The binder covers a mostly β-strand surface of bacterial large ribosomal subunit protein bL21. One part comes from strands near the target's N-terminus and mixes polar and hydrophobic side chains. The other is a largely nonpolar stretch of strands and loops further along the chain.

Target sequence: MFAVIKTGGKQYSVTAGDTITVMALEGAAGDKITFDEVLFVGAEGSAKIGAPLVAGASVTGEIAEQARSPKTLSFKKRRRQNSKRKRGHRQDLTIVRITGIEAGA

Starting nanobody, numbered sequentially along its chain: EVQLVESGGGLVQPGGSLTLSCAASGSTDINIIDAWYRQAPGKKRELVAGIYIYGYTEYMDSVKGRFTISRDNAKNSVYLQMNSLRAEDTAVYYCTAMYSDRYTKEVDTYWGQGTLVTVSS

The two are predicted to dock like this:
């Protein structure tokens, strides 16, 4: 069984046991979380496509780590006026281990 | 990055057949879902048929037994065989594809520009 979830403005394809890195979520390592924006659920012999969401579907996970993105490689244009305040172009991220997928009713 | 090009639309008489094709280019990611949607004038876009990474298919009820979705992985192409066409099948048909990054699992969705199918006597 796999699902496509939407979180943090992005979409992810997941199965139980997968690890994904998403936009920062509240919590600490070991915390249980639930993704309720499910766009698609596929299982052997059946599939549900959301319109836009699959009603009643959810994906469960466990926070593995709170982290920061790798530094973004980008060019800064000369019109930047305060470059000495550059704190890095990294985003706070959450590493999640997917534990289960609940198909909607 | 991914480009989807539909072809095969046109004018056909009721009871006739058409084959729509959707060729994909420009991706190194994993294609997990392909689908055909259609939109008739004044109506909402609706799912017609989908095919999933493990070969499972889904059809809207009104096209079951008449339409067949298939995929040729070697040609990176998806087809919609439309048989026993009816006036209510008249619409712009859009192919869509979801691609997953192998490592991040991030999914991107792409749409073709559409191909017109007109069923008229």
């Amino acid at each position: 069984m796999f699902a496509v979830i939407k979180t943090g403005g992005k979409q992810y394809s997941v199965t139980a046991g997968d690890t994904i890195t998403v936009m920062a979520l509240e919590g600490a390592a070991g915390d249980k979380i639930t993704f309720d924006e499910v766009l698609f659920v596929g299982a052997e012999g059946s599939a549900k496509i959301g319109a836009p969401l699959v009603a009643g579907a959810s994906v469960t996970g466990e926070i593995a780590e709170q982290a920061r993105s790798p530094k973004t490689l980008s060019f800064k244009k000369r019109r930047r006026q305060n470059s000495k305040r550059k704190r890095g172009h990294r985003q706070d991220l959450t590493i999640v281990r997917i534990t289960g997928i609940e198909a909607g009713a | 990055e991914v480009q989807l090009v539909e072809s095969g639309g046109g004018l056909v008489q009721p009871g006739g057949s058409l084959t729509l094709s959707c060729a994909a280019s420009g991706s190194t990611d994993i294609n997990i879902i392909d689908a055909w949607y259609r939109q008739a004038p004044g109506k909402k876009r609706e799912l017609v048929a989908g095919i999933y990474i493990y070969g499972y298919t889904e059809y809207m009820d009104s096209v079951k037994g008449r339409f067949t979705i298939s995929r040729d992985n070697a040609k990176n192409s998806v087809y919609l065989q439309m048989n026993s066409l009816r006036a209510e099948d008249t619409a712009v048909y859009y192919c869509t594809a979801m691609y997953s990054d192998r490592y991040t699992k991030e999914v991107d969705t792409y749409w073709g520009q559409g191909t017109l199918v007109t069923v008229s006597s």

At the outset, the binder's CDR3 pairs backbone to backbone with target Gln11 and Ser13. CDR1, CDR2 and framework Leu47 together cover target Phe2 and the stretch from Phe40 to Ile49. All structures and effects here come from comparing computed models of the interface, and none is measured.

## Round 1: Y56T

Y56T in CDR2 leaves predicted binding unchanged. Tyrosine rests against target Glu44 and Gly45, whereas threonine meets Gly45 and Ser46, so this turn seems to accommodate either. The starting sequence remains the working design.

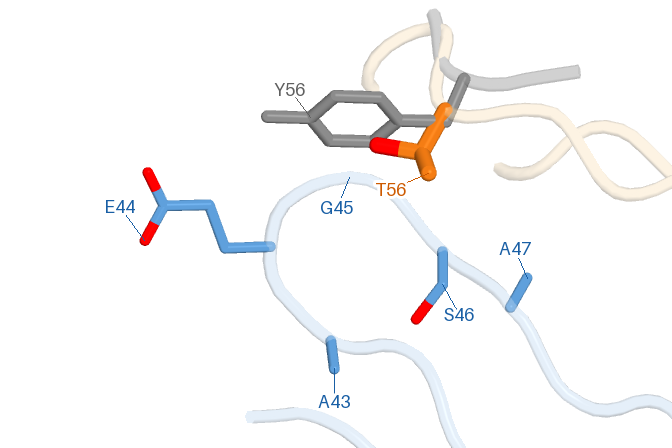
Y56T, with the old side chain in gray, the new one in orange and target Ala43 through Ala47 in blue. Dashes in these pictures mark polar contacts in a single prediction; the text counts only contacts that most of the models share.

## Round 2: E106R

With E106R in CDR3, the design ranks far lower and is set aside. Glutamate forms a salt bridge with target Lys10 and lies against Tyr12. Arginine would plausibly repel that lysine, but the variant cannot be placed reliably, so its contacts are unknown.

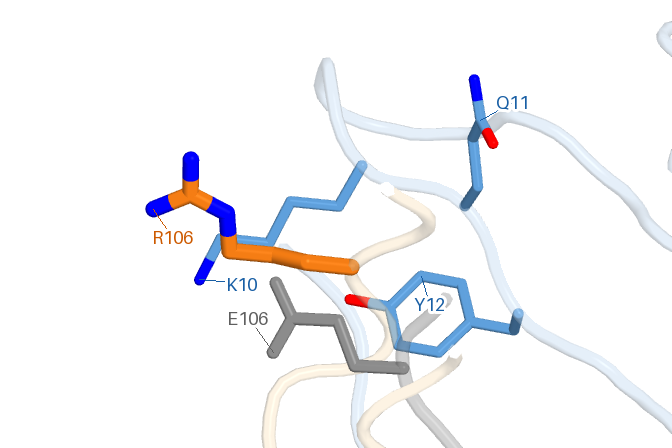
E106R overlaid on the earlier design's pose, beside target Lys10, Gln11 and Tyr12.

## Round 3: Y54F

Y54F in CDR2 is predicted to be harmless but brings no gain, and is not kept. Tyrosine touches target Phe2, while phenylalanine finds no consistent partner. That aromatic contact appears to contribute little.

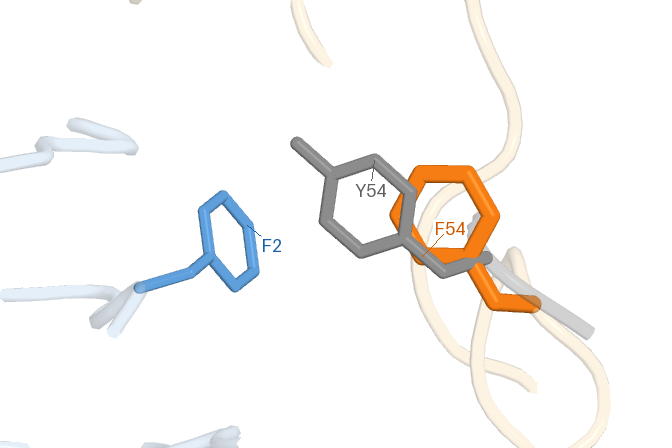
Y54F near target Phe2.

## Round 4: Y52D

Y52D in CDR2 greatly improves predicted binding and enters the working design. Aspartate contacts target Phe40 and Ala47, just as tyrosine does, and binder Ile33 now reaches target Ile49. Removing a bulky ring may let the surfaces settle together, although the contacts do not explain why a charged residue does so well beside nonpolar ones.

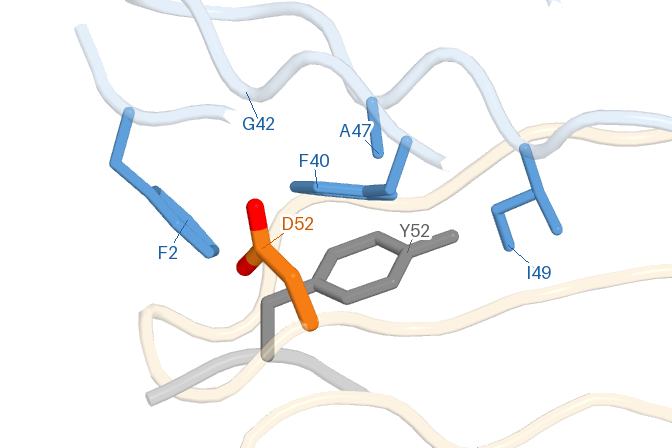
Y52D among target Phe2, Phe40, Gly42, Ala47 and Ile49.

## Round 5: Y54K

The Y54K variant ranks level with the new working design, so tyrosine stays. Lysine gives up the contact with target Phe2 and makes no lasting replacement. Two quite different side chains now suggest that this contact is dispensable.

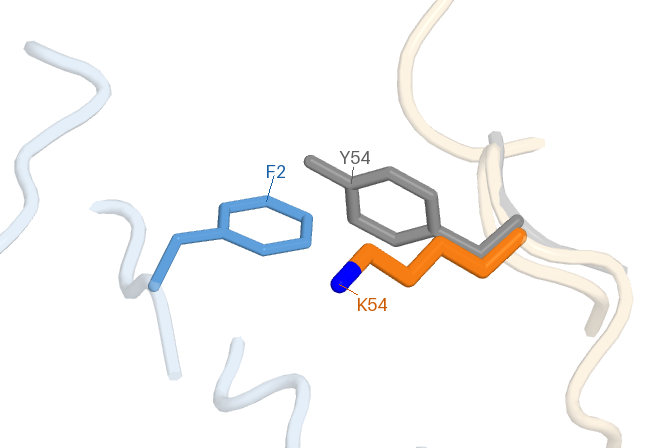
Y54K near target Phe2.

## Round 6: E58A

E58A in CDR2 is expected to give a weaker binder and is dropped. Glutamate lies against target Ala47 and hydrogen-bonds to the backbone of Ile49. Alanine only grazes them and has no side-chain acceptor, which probably accounts for the cost. Elsewhere, binder Ile33 parts from target Ile49, and binder Ser100 loses its hydrogen bond to target Ser13.

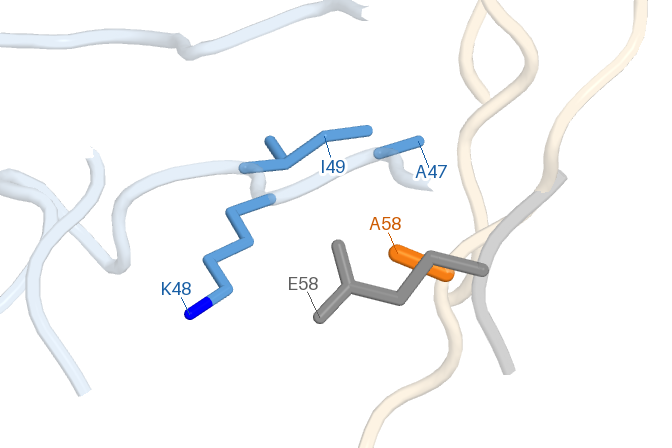
E58A beside target Ala47, Lys48 and Ile49.

## Round 7: E58K

Predicted binding is also reduced by E58K, so glutamate is retained. Lysine leans on target Ile49 but cannot accept its backbone hydrogen bond. Binder Ile33 and Ser100 lose the same contacts as with alanine, while binder Tyr56 gains one with target Ala43. Both results point to a need for an acceptor here.

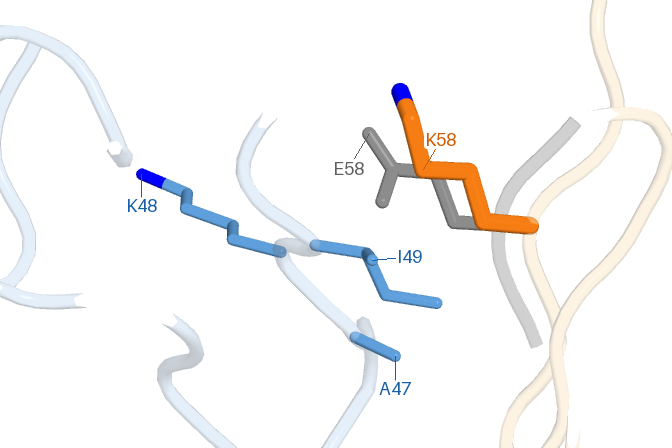
E58K beside target Ala47, Lys48 and Ile49.

## Round 8: V107R

V107R in CDR3 is predicted to be very harmful and is discarded. Valine nestles among target Val4, Gln11, Tyr12 and Ser13, with a backbone-to-backbone hydrogen bond to Gln11. No trustworthy arrangement emerges for the variant. A long, charged side chain probably cannot fit this site without disturbing the strand pairing.

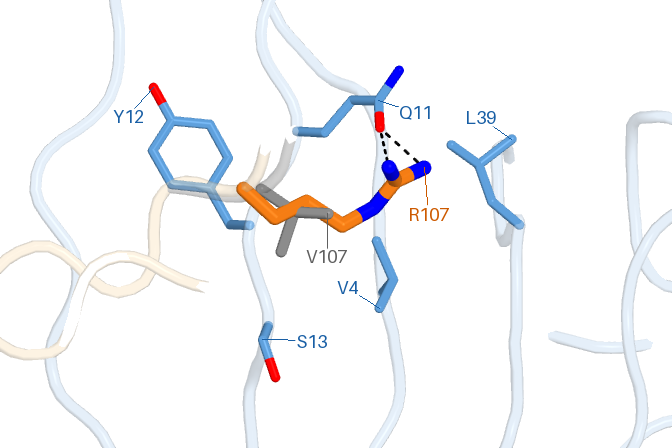
V107R with target Val4, Gln11, Tyr12, Ser13 and Leu39.

## Round 9: I33E

The design carrying I33E in CDR1 ranks lower and is not kept. Both side chains contact target Phe40 and Ile49. Since the partners are the same, the likely penalty comes from drawing a carboxylate out of water and against hydrophobic groups.

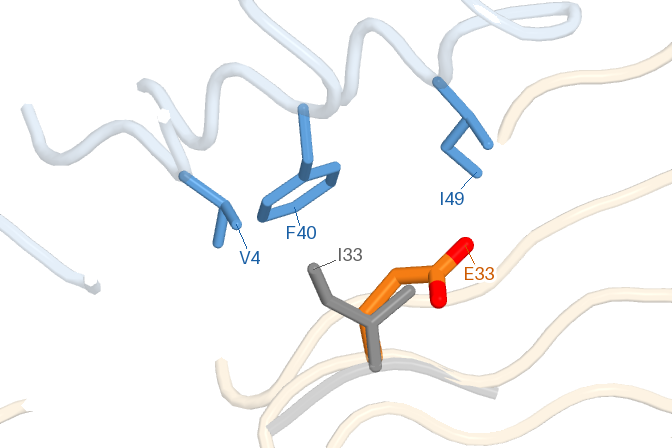
I33E near target Val4, Phe40 and Ile49.

## Round 10: I32E

I32E, also in CDR1, reduces predicted binding, and isoleucine stays. Isoleucine only brushes target Phe2, Val4 and Ser13. Glutamate makes a hydrogen bond to Ser13, but binder Ser100 loses its own bond to that residue. The substitution may simply trade one bond for another while bringing charge near a nonpolar patch.

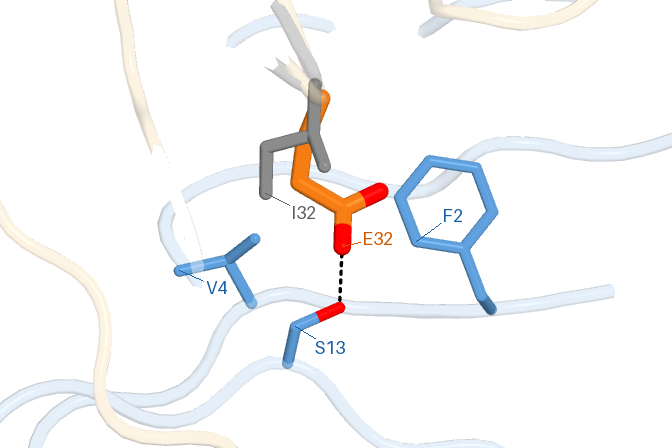
I32E near target Phe2, Val4 and Ser13.

## Round 11: E106W

A weaker binder is expected from E106W, which is set aside. Tryptophan rests against target Lys10, replacing glutamate's salt bridge to it and contact with Tyr12. The penalty is smaller than with arginine, consistent with a site that prefers negative charge and tolerates positive charge least.

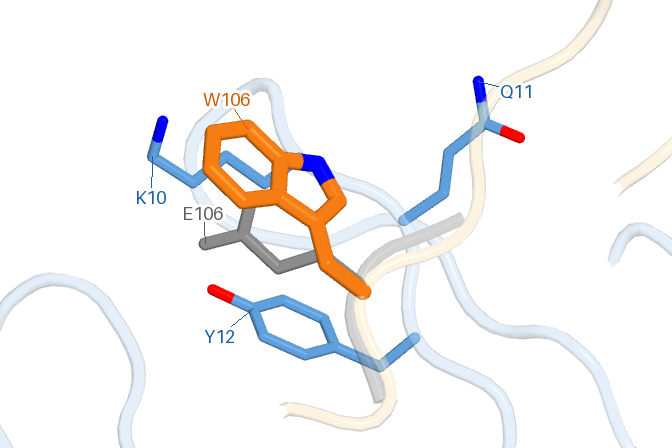
E106W beside target Lys10, Gln11 and Tyr12.

## Round 12: T109A

T109A in CDR3 is predicted to be harmful, so threonine remains. Its hydrogen bond to target Gln11 disappears, and alanine holds no stable contact. Binder Met98 also separates from target Val4, suggesting that threonine helps position the loop as well as supplying a hydroxyl.

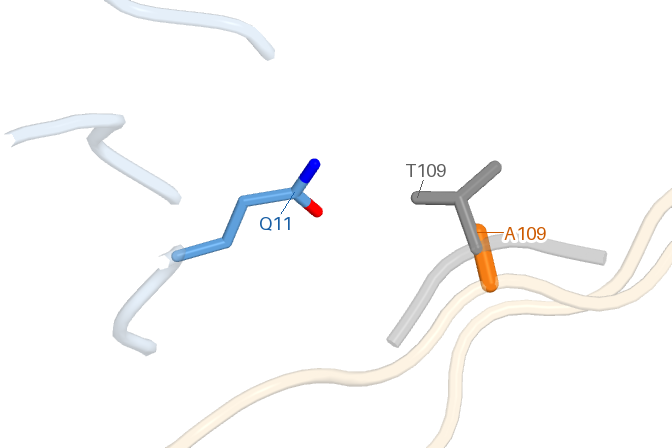
T109A beside target Gln11.

## Round 13: I33V

I33V ranks higher and joins Y52D in the working design. Valine keeps the contact with target Phe40 but no longer reaches Ile49, and binder Tyr56 picks up target Ala43. Unlike glutamate, valine preserves the nonpolar character here, and its smaller size may let CDR2 sit more comfortably.

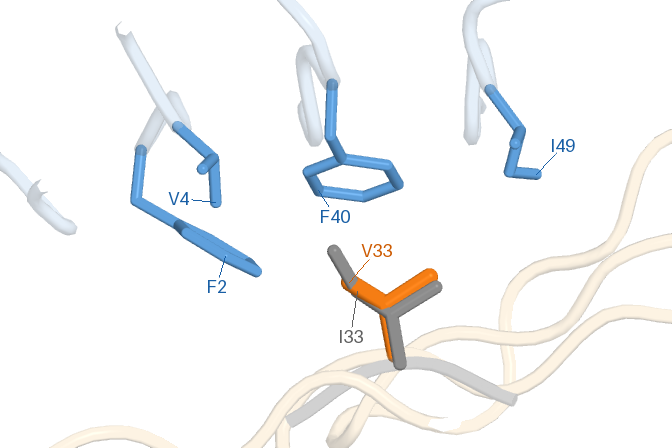
I33V among target Phe2, Val4, Phe40 and Ile49.

## Round 14: I51V

Predicted binding is unchanged by I51V in CDR2, and it is not adopted. Either side chain makes only glancing contact with target Ile49, so the missing carbon probably matters little. Binder framework Tyr37 gains a contact with target Ala51, without evident benefit.

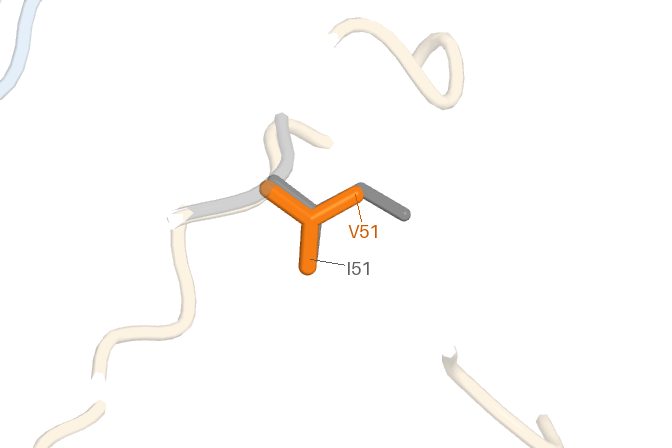
I51V, with no target residue near enough to be drawn.

## Round 15: K105R

K105R in CDR3 ranks about the same, so lysine stays. Both residues make the backbone hydrogen bond with target Ser13. Arginine exchanges lysine's contact with target Ile20 for a salt bridge with Asp18, and the gain and loss may cancel.

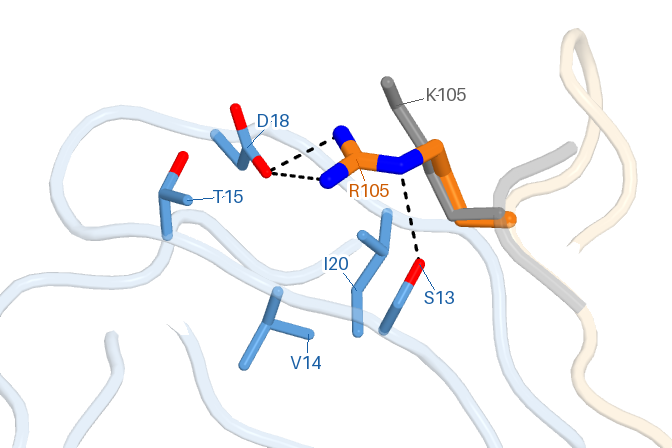
K105R with target Ser13, Val14, Thr15, Asp18 and Ile20.

## Round 16: I51T

I51T is predicted to be neutral and is not carried forward. Threonine, like isoleucine, scarcely reaches target Ile49, which may explain why a polar group is tolerated. Binder Tyr37 meets target Ala51, while binder Ile32 loses contact with target Phe2.

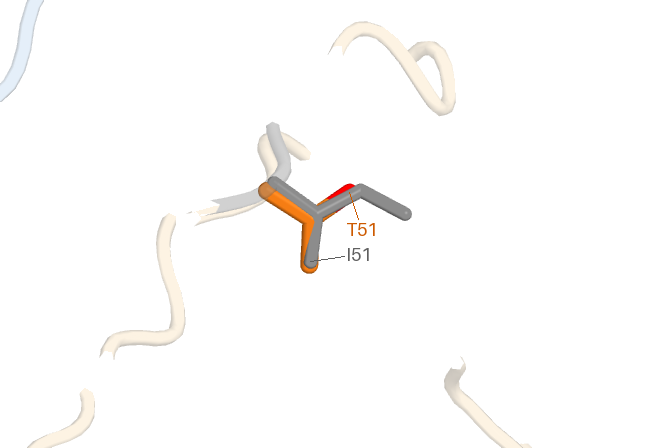
I51T, with no target residue close enough to appear.

## Round 17: S100R

S100R in CDR3 leaves predicted binding unchanged, and the working design keeps serine. Arginine lies against target Ser13 instead of hydrogen-bonding to it, so that bond appears replaceable. Binder Tyr37 gains target Ala51, while binder Ile32 and Lys105 lose target Phe2 and Ile20, respectively.

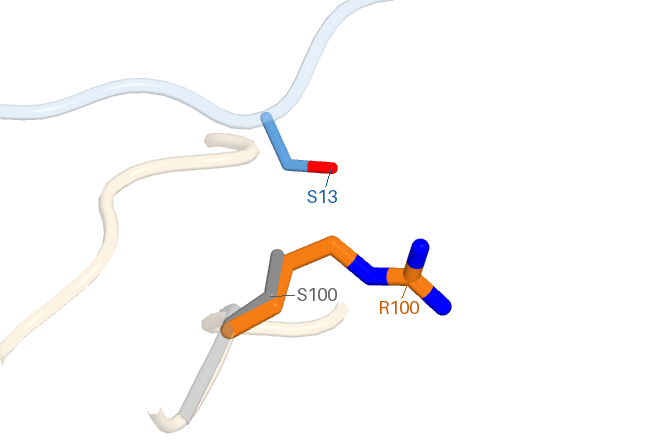
S100R beside target Ser13.

## The resulting design

The best design carries Y52D and I33V. It ranks far higher than the starting nanobody, and its interface is predicted with confidence.

Final sequence: EVQLVESGGGLVQPGGSLTLSCAASGSTDINIVDAWYRQAPGKKRELVAGIDIYGYTEYMDSVKGRFTISRDNAKNSVYLQMNSLRAEDTAVYYCTAMYSDRYTKEVDTYWGQGTLVTVSS

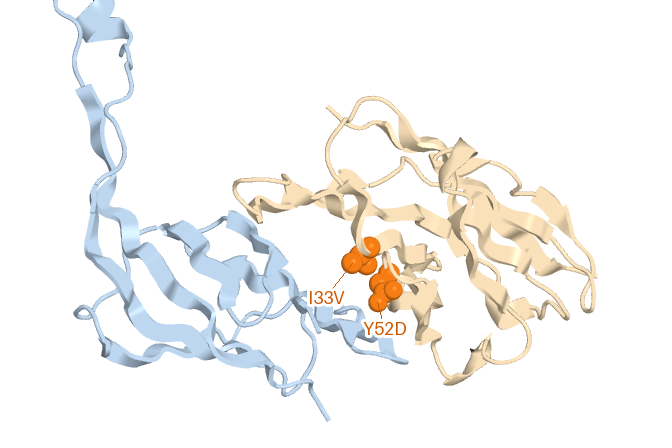
The final complex, with the target in pale blue, the binder in pale orange and the I33V and Y52D side chains as orange spheres.

## What this target wants

Along target Lys10 to Ser13, the predictions favor a CDR3 that pairs with the strand's backbone. They prefer a compact hydrophobic residue at binder position 107 (valine), an acid at 106 facing target Lys10, and a hydroxyl at 109 for target Gln11.

Around target Phe40, they favor modest bulk: aspartate over tyrosine at binder position 52, the largest gain, and valine over isoleucine at 33. Binder Glu58 supplies an acceptor for the backbone of target Ile49. Binder positions 51, 54, 56, 100 and 105 tolerate the substitutions tried, and a new contact there, even a salt bridge, need not improve predicted binding.

In the binder, the predictions argue most strongly against arginine at 106 or 107. They also disfavor glutamate at 32 or 33, near the target's hydrophobic side chains, and the loss of the polar interactions made by Glu58, Glu106 and Thr109.